The target was a DUF3598 domain-containing protein from Chitinophagaceae.

Target sequence: MNDQQLCGKWTGTYTYGNEYDEPLKGKTVSFEMELTVVNGFIKGRCTDAESTRHFQAPATIEGIIVDDNTVRFVKRYPHYWQHEKSGPRFLPKLPSQEINYSGEFGNNEFEGEWEIVTVLVDAHGEMVNYRGVGNWIMRRVEVDQLTS

Starting minibinder sequence: MRRRFEEVVAFFVEDAQDFFERLAERNPEVRRLFDVLREEDDLEEFAIFLFMLLQTAAKDPNLSDEEREALREIFRIFEDKDLDDYFRRRIRR

Computed backbone of the complex, before any changes:
């Protein structure tokens, strides 16, 4: 995969994994991503169906092309937000968590996992990393073609 | 859940504040969150801010062994209040 194949507009979904409670578990959210790629470095912006209307700016994307078919990037919102029973809560004074995306290209789409790493203490009293995990896919935004 | 948040505030004031104040002297991200936390008077938001302060401190690459041990003990008290599960379930993306 080269820079030009990744540059441009992508549409996709992210899905909450089994760690999450209902109603988040298995919830799928649409997103759009616009990427600029130079020398294997990825920069971009991301909007999604559950959060973007509540922010003054889109989420940011920064990452790398790892190899021929693999990417890794971090998504950050303008600030912290979390899910609550009454809907999302946005906290402008706090920084966003970093959401780590990794994925592979095949069959004209990317698919992979996203994760949020949180430090917690285990039963033995040791600080360990817990991972909130989900899945994602995206395809390049296609221009409509006239077909019969 | 209000009782747990009140206990977190009391714990921070009595036991953890000095640790974070010292860490803030050399870590700008800790400084920023520590200063924001001190001005927060909503109990639930205080707990959220403290959780983020803990995450930021845990990522400090320059923690000494003594500082890491102290941080571990603060995390244990936060876990004893059952607040780590609260936040883990609400982290979204």
């Amino acid at each position: 995969m080269n820079d030009q194949q990744l540059c441009g507009k992508w549409t996709g979904t992210y899905t909450y994994g089994n760690e999450y409670d209902e109603p988040l578990k298995g919830k799928t959210v649409s997103f759009e991503m616009e990427l600029t790629v130079v020398n294997g470095f990825i920069k971009g912006r991301c909007t999604d169906a559950e959060s973007t209307r509540h922010f003054q700016a889109p989420a940011t994307i920064e990452g790398i092309i790892v190899d021929d078919n693999t990417v890794r990037f971090v998504k950050r919102y303008p600030h912290y937000w979390q899910h609550e029973k009454s809907g999302p809560r946005f906290l402008p004074k706090l920084p966003s968590q970093e959401i780590n995306y990794s994925g592979e290209f095949g069959n004209n789409e990317f698919e992979g996992e996203w994760e949020i790493v949180t430090v917690l203490v285990d039963a033995h009293g040791e600080m360990v990393n817990y991972r909130g995990v989900g899945n994602w896919i995206m395809r390049r935004v296609e221009v409509d073609q006239l077909t019969s | 859940m209000r009782r747990r948040f009140e206990e977190v505030v009391a714990f921070f004031v009595e036991d953890a504040q000095d640790f974070f104040e010292r860490l803030a002297e050399r870590n700008p991200e800790v400084r920023r969150l520590f200063d924001v936390l001190r001005e927060e008077d909503d109990l639930e938001e205080f707990a959220i801010f403290l959780f983020m302060l803990l995450q930021t401190a845990a990522k400090d690459p320059n923690l000494s062994d003594e500082e890491r041990e102290a941080l571990r003990e603060i995390f244990r008290i936060f876990e004893d209040k059952d607040l780590d599960d609260y936040f883990r379930r609400r982290i979204r993306r």

All structures and outcomes were computed predictions rather than measurements.

## Variant 1: R32->F/R92->L

Binder R32, in helix 2, grazed target P95, while R92, in the C-terminal tail, lay against target Y16, L24 and H83. According to the prediction, R32->F/R92->L made the binder no better or worse at holding the target, and the starting design remained the current lead. F32 only brushed target K93. L92 shifted to target Y20, Y130 and G132, apparently trading one patch for a comparable one.

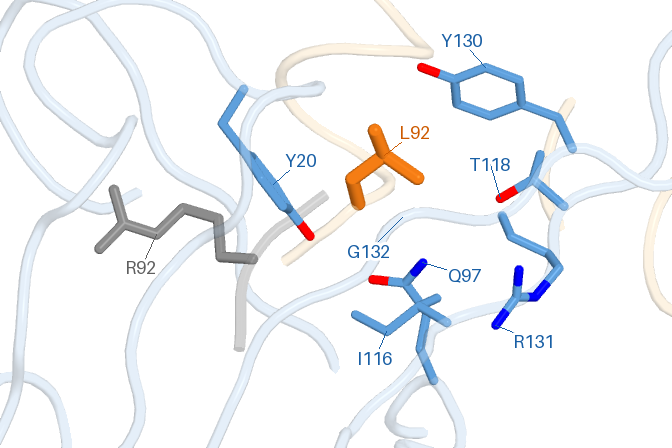
R92->L near target Y20, Y130 and G132, with the old binder overlaid on the new pose, the old side chain gray, the new one orange and target residues blue. In every panel, a dashed line is a polar contact in that particular model; some don't hold up in repeat predictions, and the text doesn't count them.

## Variant 2: Q55->V

Binder Q55, in helix 3, touched target T118 and V119 and hydrogen-bonded to the latter's backbone. For the Q55->V variant, predicted affinity fell, and the mutation was dropped. No reliable pose emerged, but valine's short, nonpolar side chain cannot make that bond, which may explain the loss.

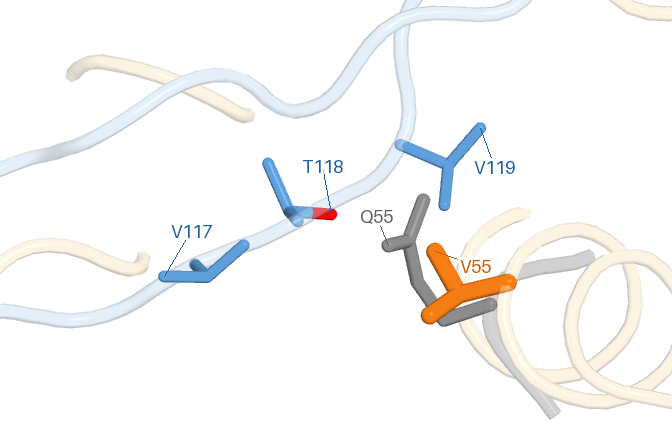
Q55->V with target V117, T118 and V119.

## Variant 3: I91->Y

In the binder's tail, I91 rested on target Q97. I91->Y was predicted to benefit binding, and the variant became the current lead. Y91 lay along target H83, E84 and K85, pairing its backbone with that of H83. This arrangement may have outweighed a lost salt bridge between binder R89 and target D21.

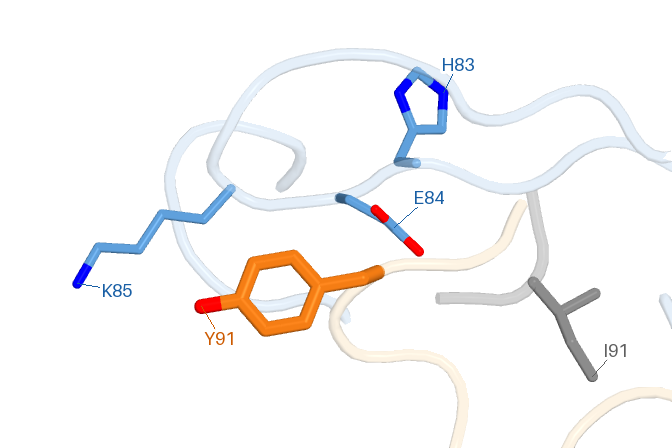
I91->Y with target H83, E84 and K85, the old binder overlaid on the new pose.

## Variant 4: I48->F

Binder I48, in helix 3, sat against target Y80 and L91. In the prediction, I48->F made the binder far worse at holding the target, and it was discarded. The variant could not be placed confidently; a rigid ring was perhaps too bulky for the space isoleucine filled.

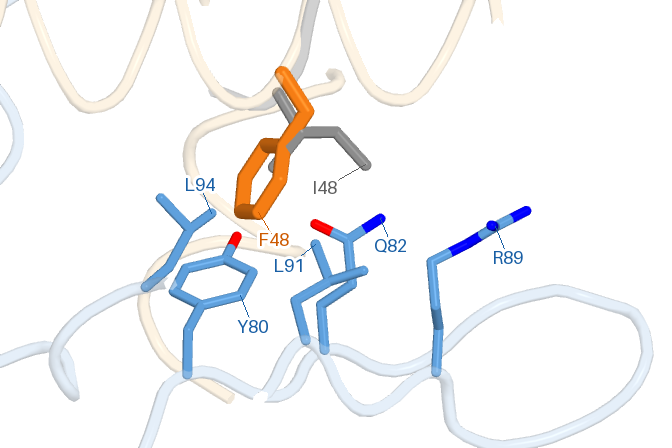
I48->F overlaid on the earlier design's pose, near target Y80, L91 and L94.

## Variant 5: F49->Y/R76->I/Y91->R

Binder F49 (helix 3) contacted target L91 and L94, R76 (helix 4) grazed target V121, and Y91 lay along target H83 to K85. For F49->Y/R76->I/Y91->R, modelled affinity stayed about level, so the current lead stood. Y49 kept the same partners and I76 settled onto target V121, while R91 merely brushed target Q82. Gains and losses may have cancelled.

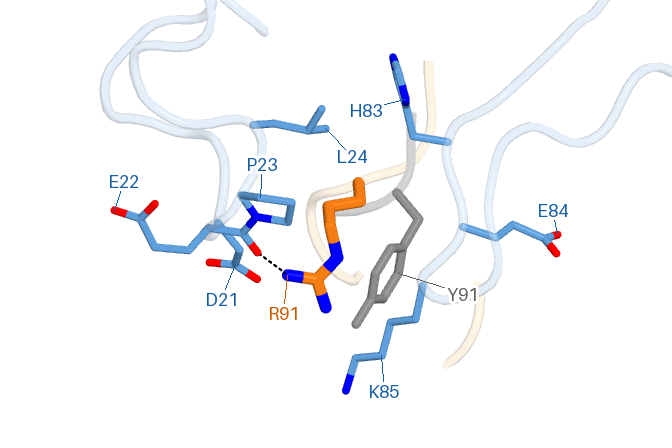
Y91->R with target D21 to L24 and H83 to K85.

## Variant 6: E79->R/R92->G

Binder E79, in helix 4, touched target V121, and R92 now leaned on target Q82. E79->R/R92->G was expected to help binding, and both mutations entered the current lead. R79 kept the contact and added a hydrogen bond to the backbone of target D122. Binder G92 and R90 paired their backbones with target W81 and H83, respectively. Glycine's flexibility may have let the tail follow that strand, although this variant did not separate the two mutations.

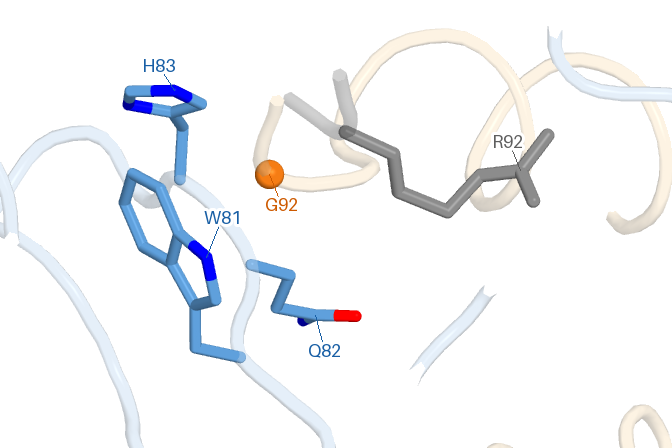
R92->G with target W81, Q82 and H83, the old binder overlaid on the new pose.

## Variant 7: R76->I

Binder R76 now hydrogen-bonded to the backbone of target G125. The prediction had R76->I holding the target about equally well, and it was not kept. I76 met target V121 instead, and binder R72 lost its salt bridge to target E126. Nonpolar contact plausibly offset the lost polar bonds.

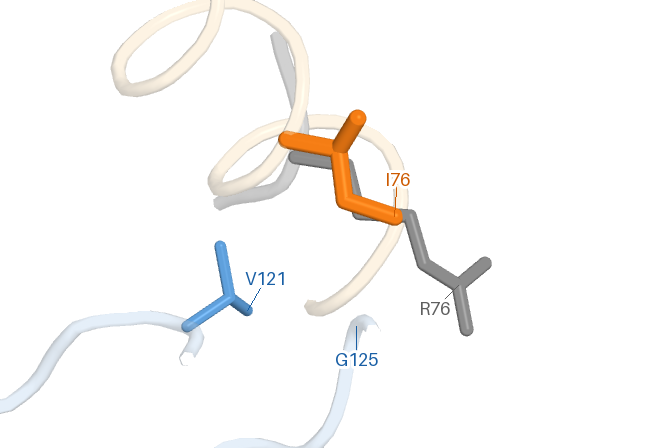
R76->I with target V121 and G125.

## Variant 8: F51->T

Binder F51, in helix 3, pressed against target T118. For the F51->T variant, computed affinity fell sharply, leaving the current lead unchanged. There was no dependable pose to inspect, but small, polar threonine probably could not replace the ring's packing.

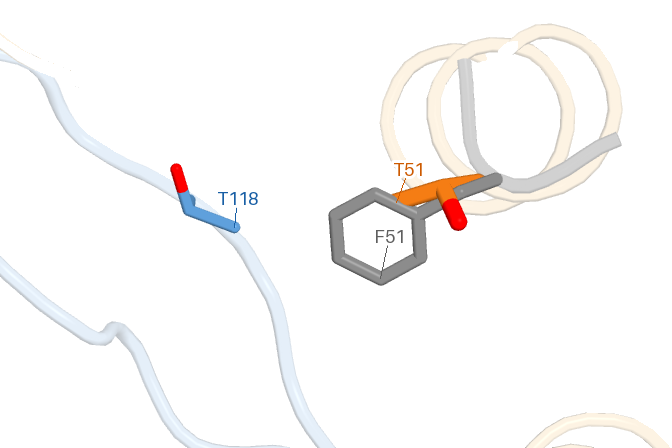
F51->T with target T118.

## Variant 9: F75->L

Binder F75, in helix 4, contacted target V119, V121 and M127. F75->L was predicted to be beneficial for binding and was carried forward. L75 retained target V119 and M127, and elsewhere binder D42 gained a salt bridge to target R89. Leucine may have fitted this hydrophobic patch more easily, though the local contacts did not explain the gain.

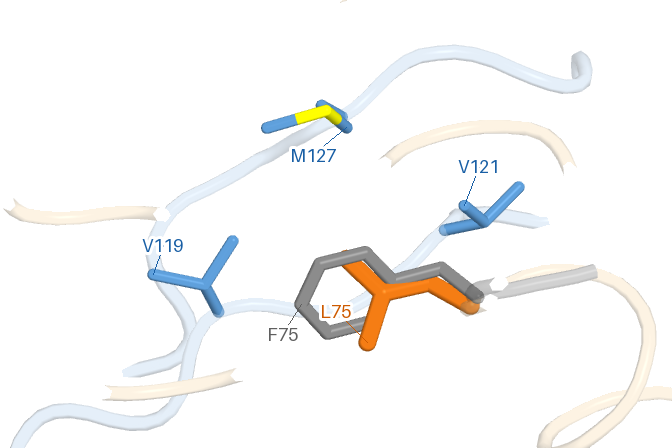
F75->L with target V119, V121 and M127.

## Variant 10: Y91->R

Binder Y91 had by now moved onto target Y80, Q97 and I116, its backbone bonded to target Y20. According to the prediction, Y91->R weakened the binder's hold, so tyrosine stayed. R91 gained a hydrogen bond to target T118 but left target Q97. An aromatic ring seemed to suit this site better. The level result in variant 5 had involved a different tail pose and accompanying mutations.

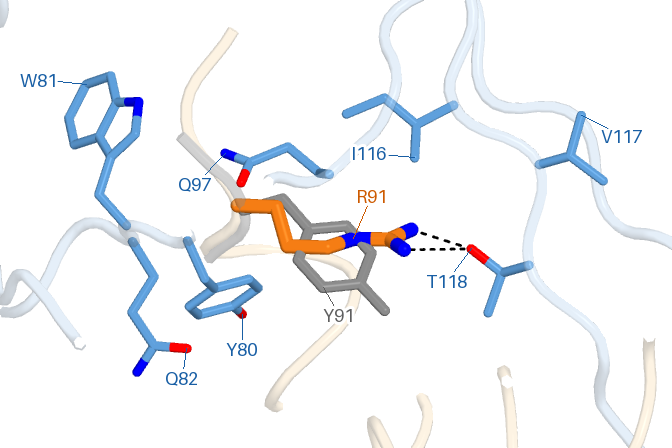
Y91->R with target Y80, Q97, I116 and T118.

## Variant 11: V36->H/R68->Y/R93->L

Binder V36 (helix 2) touched target K93, and R68 (helix 4) skimmed target M127. The terminal R93 lay against target Y16, Y20, W114 and I116, with a salt bridge to target E19. For V36->H/R68->Y/R93->L, predicted affinity rose, and all three joined the current lead.

H36 scarcely reached target K93, whereas Y68 rested on target M127. L93 nestled among target Y14, Y16 and W114, its backbone bonded to target Y16, K75 and Y77. Better hydrophobic matching was a plausible cause, but no single mutation could be credited.

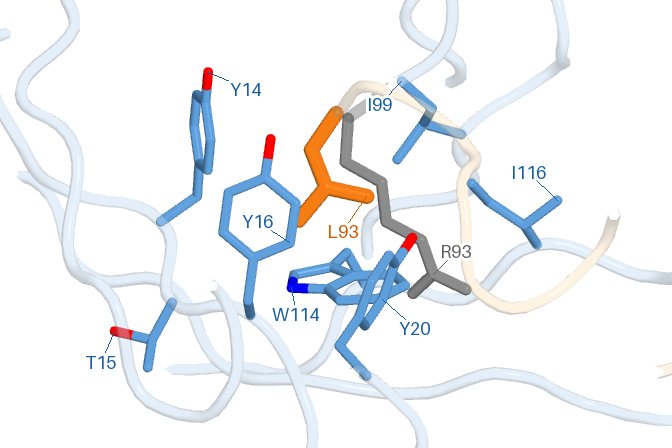
R93->L with target Y14, Y16, Y20 and W114.

## Variant 12: E44->W

Binder E44, in helix 3, formed a salt bridge with target R89 while sitting near the like-charged target E84. E44->W was predicted to be highly detrimental to binding and was rejected. W44 touched both residues and hydrogen-bonded to target E84, but target R89 lost its bridges to binder positions 42 and 44. Charge pairing probably mattered more than relieving the repulsion.

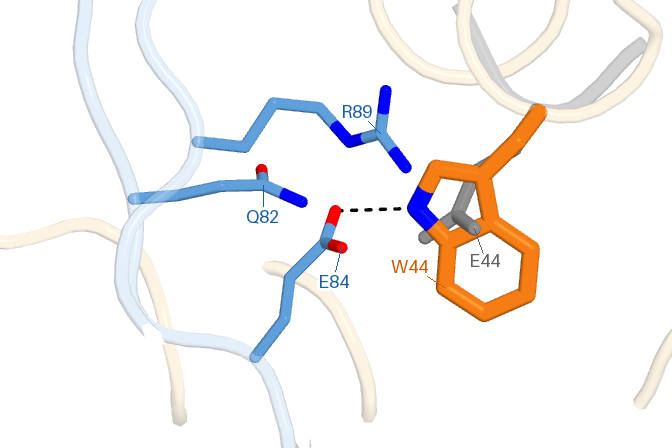
E44->W with target Q82, E84 and R89.

## Variant 13: D42->W

Binder D42, in the loop before helix 3, also paired with target R89. As modelled, D42->W left the binder much worse at holding the target, and aspartate was retained. W42 found no stable partner, binder E45 stopped packing against target R89, and the tail lost its backbone bond to target H83. A bulky, uncharged residue here may have unsettled more than one salt bridge's worth of interface.

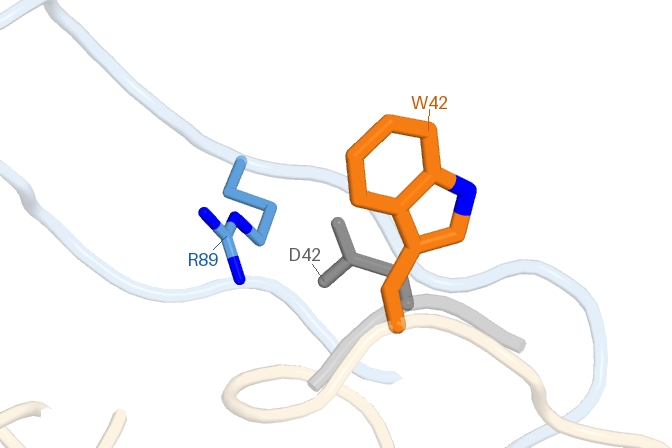
D42->W with target R89.

## Variant 14: R79->E

Binder R79 contacted target V121 and the backbone of target D122. For the R79->E reversion, expected affinity fell steeply, so the current lead kept arginine. E79 hardly reached either residue. Glutamate cannot donate arginine's hydrogen bond and may have been repelled by target D122, suggesting that R79 had contributed to the gain in variant 6.

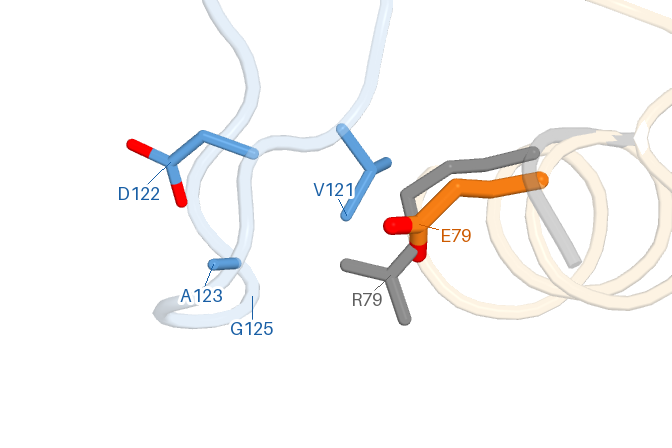
R79->E with target V121, D122, A123 and G125.

## Variant 15: M52->I

Binder M52, in helix 3, lay against target Y80 and L94. M52->I was predicted to be roughly neutral for binding and was not adopted. I52 kept both partners and added target P95, so either nonpolar side chain seemed adequate. Binder D42 lost its salt bridge without an evident penalty, suggesting that this bridge alone did not explain variant 13.

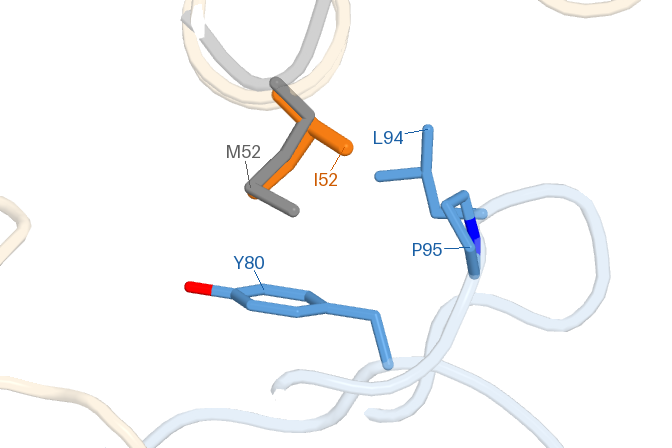
M52->I with target Y80, L94 and P95.

## Variant 16: L93->V

Binder L93 sat among target Y14, Y16 and W114. According to the prediction, L93->V left the binder's hold about the same, and leucine stayed. V93 preserved those contacts and the backbone hydrogen bonds, probably the reason the smaller side chain sufficed.

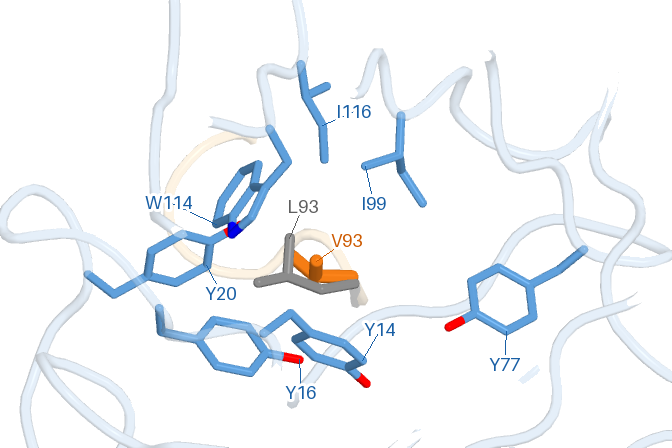
L93->V with target Y14, Y16, Y77 and W114.

## Variant 17: Y91->L

Binder Y91 touched target Y80, Q97 and I116 and now hydrogen-bonded to target T118. For the Y91->L variant, computed affinity fell, and it was set aside. L91 kept target Y80 and I116 but lost target Q97 and T118. Like arginine, leucine apparently could not match tyrosine's combination of a broad ring and a polar tip.

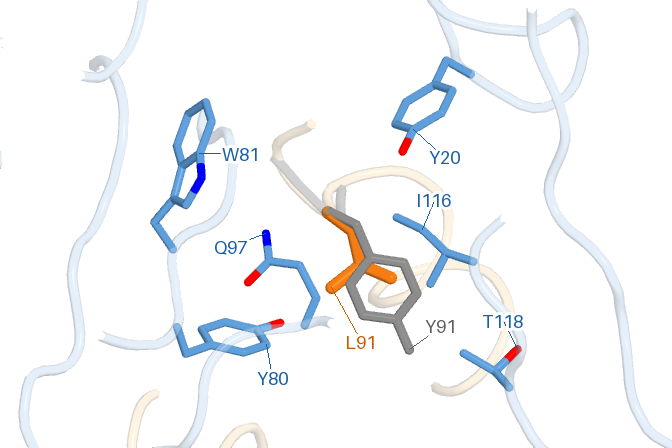
Y91->L with target Y80, Q97, I116 and T118.

## Final design

Variant 11 was the best overall, with predicted binding far better than at the start. It carried V36->H/R68->Y/F75->L/E79->R/I91->Y/R92->G/R93->L.

Final sequence: MRRRFEEVVAFFVEDAQDFFERLAERNPEVRRLFDHLREEDDLEEFAIFLFMLLQTAAKDPNLSDEEYEALREILRIFRDKDLDDYFRRRYGL

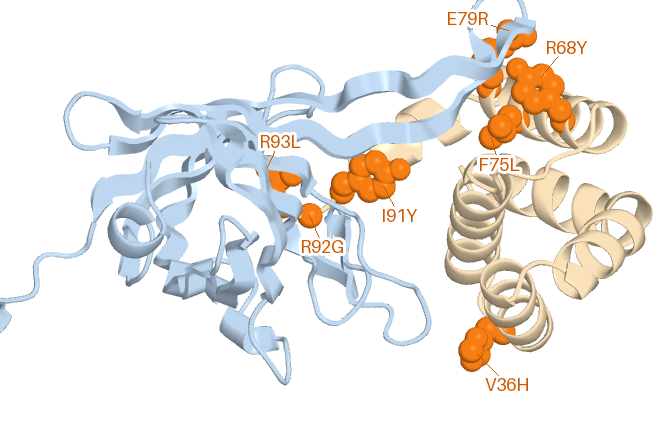
The final complex, with the target pale blue, the binder pale orange and side chains that differ from the start as orange spheres.

## What the target wanted

In and just before binder helix 3, the predictions favored acidic residues at 42 and 44, which joined E45 around target R89. They also favored isoleucine at 48 and methionine or isoleucine at 52 against target Y80, a ring at 51 against target T118, and glutamine at 55 to bond with the backbone of target V119.

In helix 4, they favored leucine over phenylalanine at 75 near target M127, and arginine at 79 near target D122. The preferred tail had tyrosine at 91, a backbone able to pair with target W81 and H83, and leucine or valine at 93 among the target's aromatic residues. Binder H36, Y68 and G92 were never tested alone.

The predictions argued most strongly against tryptophan replacing the acids at binder 42 or 44, phenylalanine at 48, threonine at 51 and glutamate at 79. They also disfavored valine at 55 and, with the tail in its final pose, arginine or leucine at 91.